Editing a minibinder against a YtxH domain-containing protein

The target was a YtxH domain-containing protein from Gemmatimonadota.

Target sequence: MRSRTRVFMGSVAVGVAAGWMLAQQRLARHQRDLFSPRPLRRLAALGYLAGQEGIETVRVLRDYLRWERQPMLRQRADAIVRRMEATIG

Starting binder sequence: SEEEEEIKEEVKYIIKAIFFEAEDSSDPKKALKEAIKLVKEIVKDDDDDDDDDDDDDDDDEEILDMAENLLDKLGNMDDESLRKLFRRLDKAF

Structure prediction before any mutation:
Amino acid sequence: MRSRTRVFMGSVAVGVAAGWMLAQQRLARHQRDLFSPRPLRRLAALGYLAGQEGIETVRVLRDYLRWERQPMLRQRADAIVRRMEATIG
Amino acid sequence: SEEEEEIKEEVKYIIKAIFFEAEDSSDPKKALKEAIKLVKEIVKDDDDDDDDDDDDDDDDEEILDMAENLLDKLGNMDDESLRKLFRRLDKAF
Repeated sequence: MRSRTRVFMGSVAVGVAAGWMLAQQRLARHQRDLFSPRPLRRLAALGYLAGQEGIETVRVLRDYLRWERQPMLRQRADAIVRRMEATIG
Repeated sequence: SEEEEEIKEEVKYIIKAIFFEAEDSSDPKKALKEAIKLVKEIVKDDDDDDDDDDDDDDDDEEILDMAENLLDKLGNMDDESLRKLFRRLDKAF
């Protein structure tokens, strides 16, 4: 009587789908937090975006740099953009 | 709870941001001190700007305290271990 394999495989499939949905929600949230009035939230969004390599991230960060005035946040965002442009390009 | 998960996720991405490119540093301990300085300046720089309030700042203070405790533990690691950690952080997310 080993029906645990079917339950286990069903649970894995549900976990993968839930994980993917949570990842999509995190992406949307961090893109909004990039322009938050709280600097720690902006810093966290930069850390998230640093792992999302791609031309779209570069474009978002360049828009962010037009808006952000805090020098340390600007310096960090600029470093991320430079690394991504070197990788893409 | 959902709020605890959100705080943990925020702390993880703050750590990734402050250690960005730390693996490329020729001096990992200096990179660590620069990361600590960045966090302290971002938080402390509110002295004059907007002094008020600290209404929800208890959460920020808890995040900063957790980050500082983690950074102290990292400061006790040797350079090779720090480089491995920085490399893993760069790839983890």

Every structure and binding outcome described here was predicted by computation rather than measured.

The A17W/E41F mutant was predicted to bind far less avidly than the starting design, which remained the current lead. In the binder's first helix, A17 had rested against target L43 and hydrogen bonded through its backbone to target R76, while binder E41 only grazed target M72. The mutant had no reliable placement on the target. Tryptophan may have overfilled the space around alanine, although E41F could also have contributed.

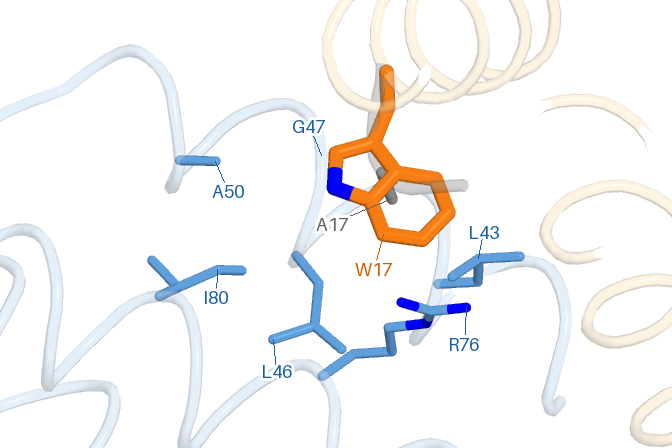
A17W beside target L43, L46 and R76, with the old side chain gray, the new one orange and target residues blue. Throughout, dashed lines are the polar contacts of just the one model drawn; the text goes by what most predictions agree on, which may be fewer bonds.

In terms of predicted binding, E6D/E10R/K16V was a large step backward. On the first helix, E6 had brushed target R29, E10 had formed a salt bridge with target R41 despite lying near the acidic D33, and K16 had lain against target G47 and A50. No credible complex emerged. Reversing the charge at position 10 plausibly introduced repulsion from the target's arginines, but that edit was not tested alone.

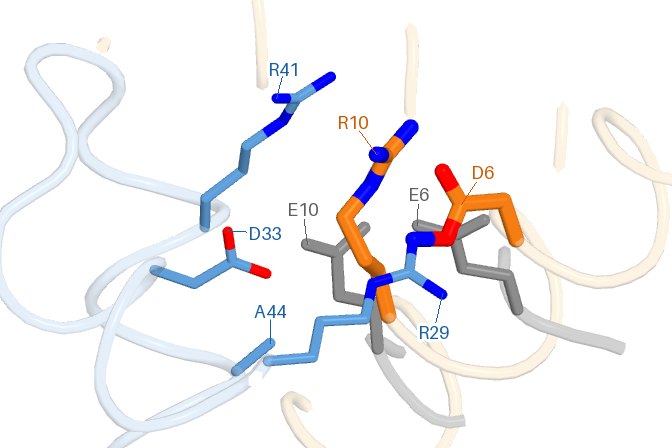
E10R and E6D with target R29, D33 and R41.

Carrying D59F and L70V, the binder formed a stronger modelled interaction and became the current lead. In the third helix, D59 had made no lasting target contact, whereas F59 lay against target R41, and an aromatic ring suits arginine's flat, charged end. Binder E10 also gained a hydrogen bond to target H30. Position 70 stayed off the interface, making D59F the likelier, though unproven, cause.

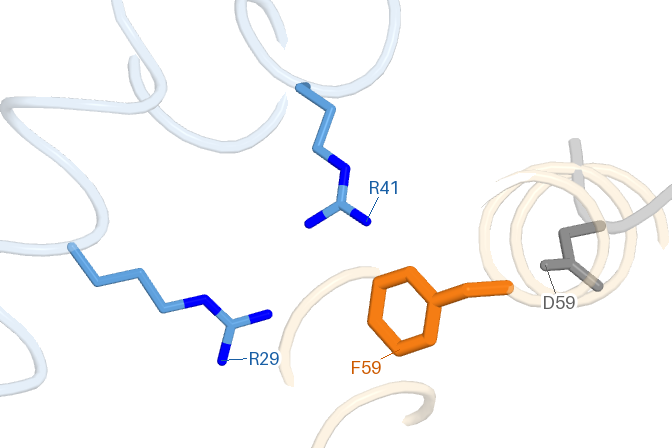
D59F with target R29 and R41.

Within the binder, E23I and D90E together sharply decreased predicted affinity and were discarded. Both E23, in a loop, and D90, in the fourth helix, had formed salt bridges with target R83. Isoleucine removed a charge and glutamate lengthened the reach of another, so disturbed pairing with R83 might explain why no dependable binding arrangement was found.

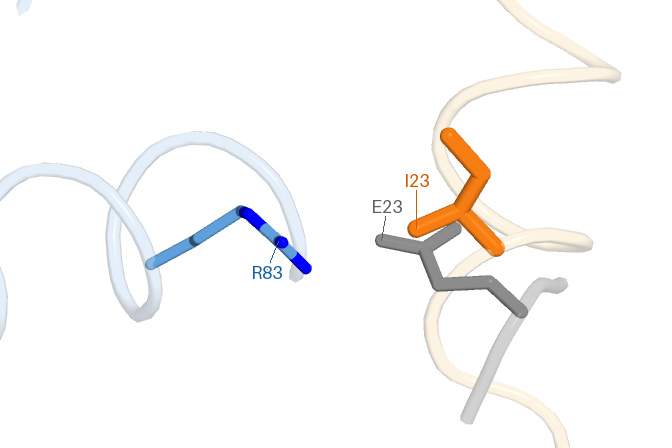
E23I with target R83.

The modelled grip of the Y13N/F20P/D54A mutant loosened greatly, and it was rejected. Binder Y13 had covered target H30, A44, G47 and Y48, and F20, just beyond the first helix, had nestled against target A50, A79, I80 and R83. D54 had scarcely reached target R38. The complex became uncertain, probably because the smaller replacements could not cover the surfaces the aromatic rings had occupied.

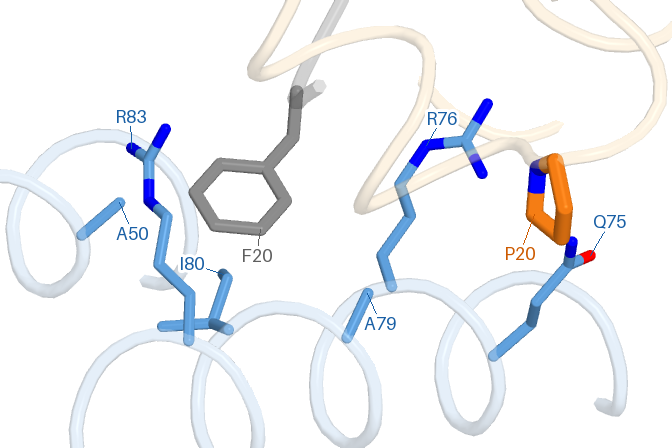
F20P near target A50, A79, I80 and R83, with the mutant laid onto the earlier design's pose.

According to the prediction, I18L left the binder binding far more tightly, and this mutant became the current lead. Leucine kept isoleucine's contact with target L43 and added a backbone hydrogen bond to target R76, although binder I42 lost touch with target L73. Leucine branches farther from the backbone and favors helices, which may have let the end of the first helix settle against R76.

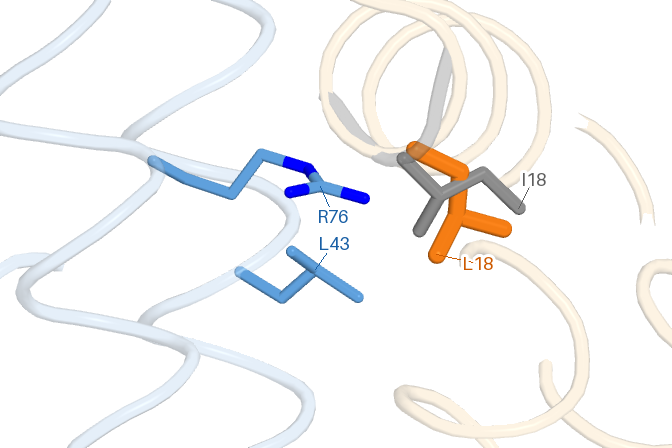
I18L with target L43 and R76.

The I14Y/K16Q mutant was expected to bind far less avidly than the current lead and was dropped. Binder I14 had fitted against target L40, L43 and A44, and K16 against target G47 and A50. The mutant could not be positioned with confidence. A long, polar-tipped tyrosine seemed poorly suited to the compact hydrophobic site of I14, although K16Q may have shared responsibility.

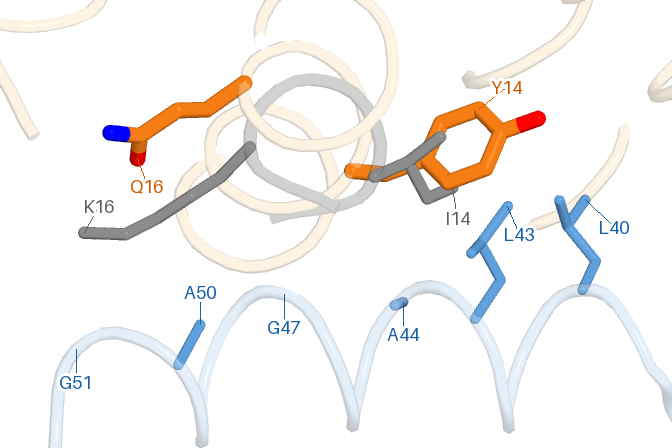
I14Y and K16Q with target L40, L43, A44, G47 and A50.

For predicted binding, D49Q was neither a gain nor a loss, and it was not adopted at this stage. D49, in the second helix, had only skimmed target R38, and glutamine made no persistent contact. This peripheral charge appeared dispensable.

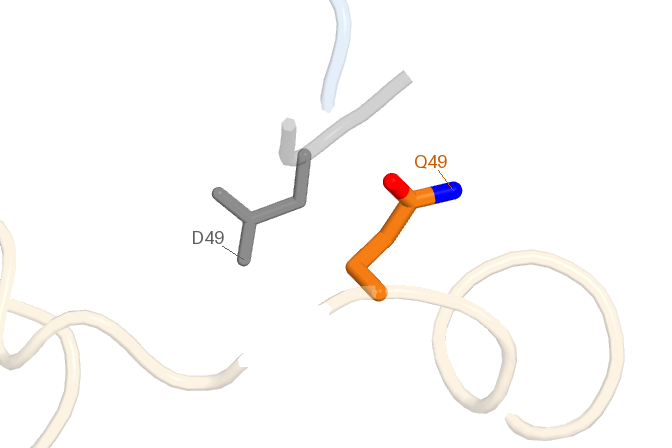
D49Q, with the old binder laid onto the new pose and no target residue close enough to be drawn.

With E10A and L64V, the binder formed a weaker computed interaction than the current lead, which was retained. E10 had by then held a salt bridge to target R29 and a hydrogen bond to target H30, whereas alanine merely grazed target A44. Position 64 touched target L40 with either side chain. Binder E9 took over pairing with R29 and I42 regained target L73, but K16 lost target G47. These gains apparently did not replace glutamate's polar contacts.

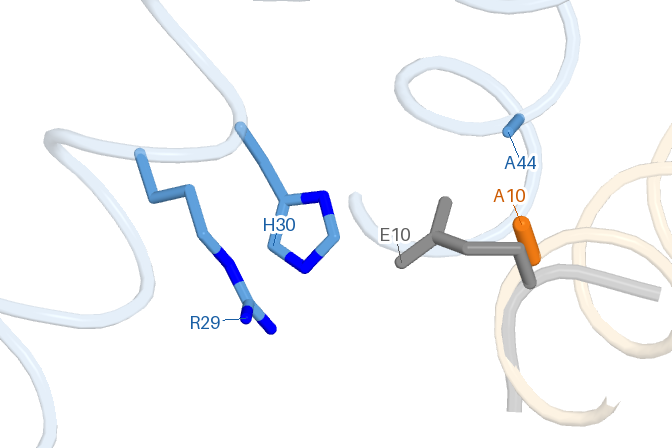
E10A with target R29, H30 and A44.

The I63L and F93N edits increased the binder's predicted affinity and were carried forward. In the third helix, L63 touched target L40 more lightly than isoleucine had, and terminal position 93 remained away from the target. Binder I42 gained contact with target Q70 and L73, while K16 lost target G47 and A50. A favorable shift of the second helix was possible, but the edited residues' own contacts did not explain the gain.

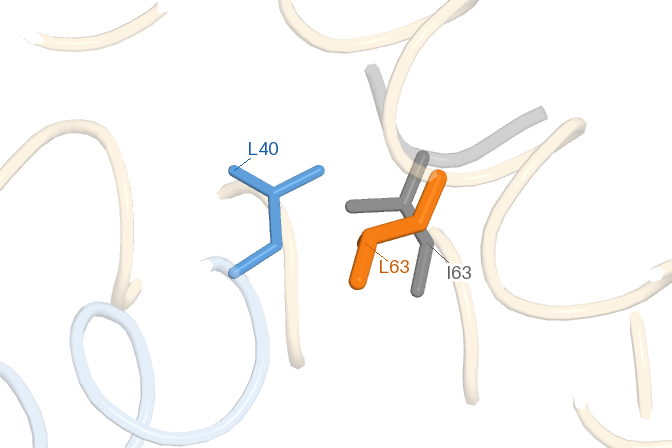
I63L with target L40.

The predicted grip of the Y13F/L18Q/K37Y mutant loosened markedly, leaving the current lead in place. F13 preserved tyrosine's packing but lacked its hydrogen bond to target R26. Q18 made only glancing contact with target L43 and R76, losing the backbone hydrogen bond, and Y37 gave up lysine's contact with target M72. Binder A17 also lost its bond to R76, L38 lost target L43, and I42 exchanged target Q70 for M72. A polar glutamine beside hydrophobic L43 may have unsettled this whole region, though its effect was not isolated.

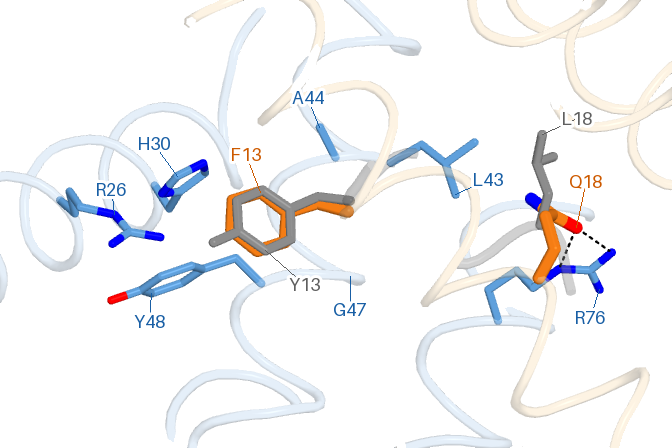
Y13F and L18Q with target R26, H30, L43, Y48 and R76.

Together, I15L, E23Q and D49Q probably left the binder binding more tightly, and the mutant became the current lead on that prediction. Positions 15 and 49 had no stable target contacts before or after, and Q23 brushed target R83 just as E23 had by then. Binder K16 recovered target G47. The contacts offered little explanation, and D49Q alone had earlier been neutral.

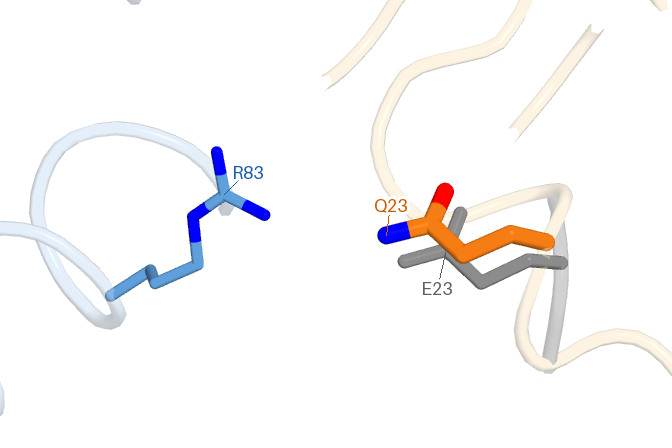
E23Q with target R83.

The Y13L/K16Q mutant was predicted to bind less avidly than the current lead and was set aside. L13 still reached target H30, A44 and Y48 but not G47, which Q16 hardly touched, and binder E10 no longer rested against H30. Leucine probably covered this shallow surface less fully than tyrosine. Because a complex persisted with K16Q here, I14Y seemed the likelier cause of the earlier, larger loss.

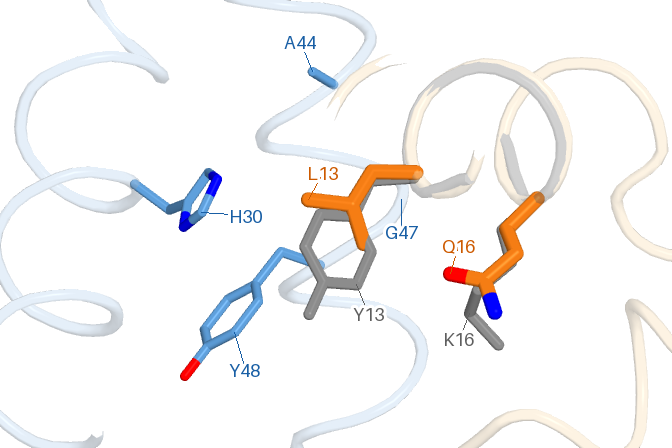
Y13L and K16Q with target H30, A44, G47 and Y48.

In terms of modelled binding, D46N was neither an advance nor a setback, and it was not kept. In the second helix, both aspartate and the similarly shaped asparagine sat against target P39, suggesting that this contact did not require a charge.

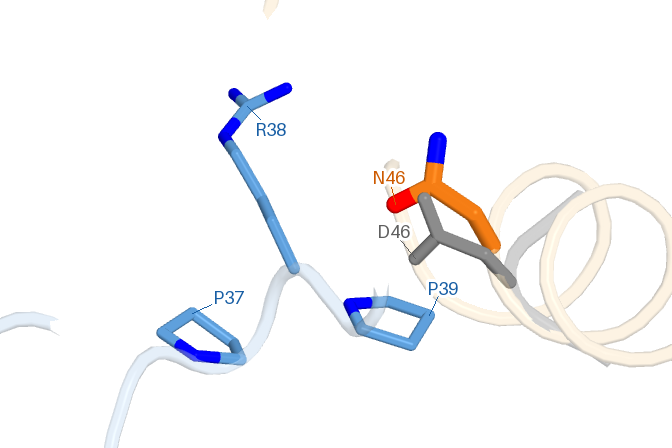
D46N with target P37, R38 and P39.

Bearing Y13F and D60M, the binder formed a much weaker predicted interaction, so the current lead stood. D60, in the third helix, had formed salt bridges with target R38 and R41, whereas neutral methionine lay against target L40. F13 retained only target A44, binder F59 lost R41, and binder E10 moved away from target H30 and D33. Since F13 had kept its packing in an earlier mutant, the lost salt bridges plausibly drove this rearrangement.

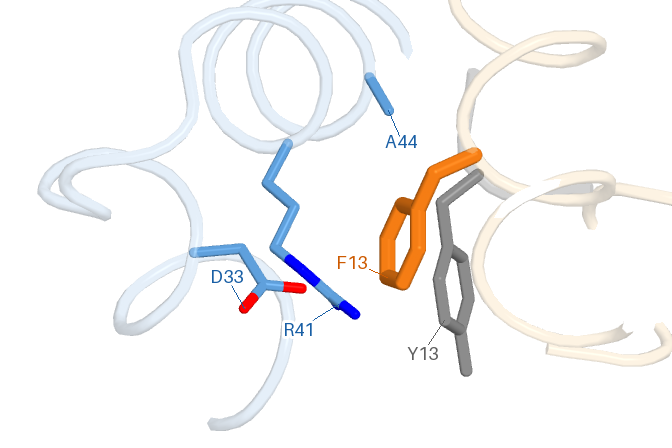
Y13F with target D33, R41 and A44, with the old binder laid onto the new pose.

The D46M edit greatly decreased the binder's computed affinity and was rejected. Aspartate had sat against target P39, but with methionine no trustworthy complex was obtained. Given that asparagine was tolerated, methionine's length or hydrophobicity was a likelier cause than the loss of charge.

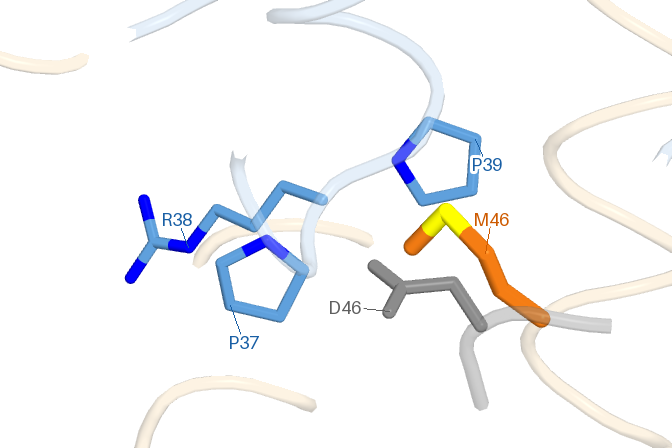
D46M with target P37, R38 and P39.

The best design overall carried I15L, I18L, E23Q, D49Q, D59F, I63L, L70V and F93N. It had a confidently modelled interface and was predicted to bind far better than the starting design.

Final binder sequence: SEEEEEIKEEVKYILKALFFEAQDSSDPKKALKEAIKLVKEIVKDDDDQDDDDDDDDDFDEELLDMAENVLDKLGNMDDESLRKLFRRLDKAN

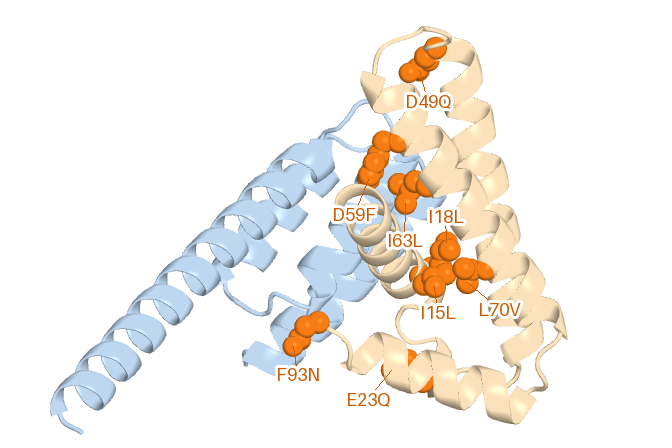
The final complex, with the target pale blue, the binder pale orange and side chains that differ from the start as orange spheres.

The predictions favored a closely fitted hydrophobic center on target L40, L43 and A44, supplied by binder I14, A17, L18, L38 and I42, with the backbone of A17 and L18 bonding to target R76. Leucine at position 18 was the best-supported choice because it was tested alone. Around this center, the favored designs used aromatic residues: Y13 across target H30 to Y48, F20 against target A79, I80 and R83, and F59 against target R41. Acidic binder residues met the target's arginines, with E6 and E10 at R29, D57 at R38, D60 at R38 and R41, and D90 at R83. Binder position 46 suited a short polar side chain beside target P39.

The predictions disfavored methionine at binder position 46. They also disfavored mutants with bulky aromatics at 14 or 17, glutamine at 18, replacements for Y13 or F20, or loss of the acid at 10 or 60, although these latter cautions all rested on combined edits.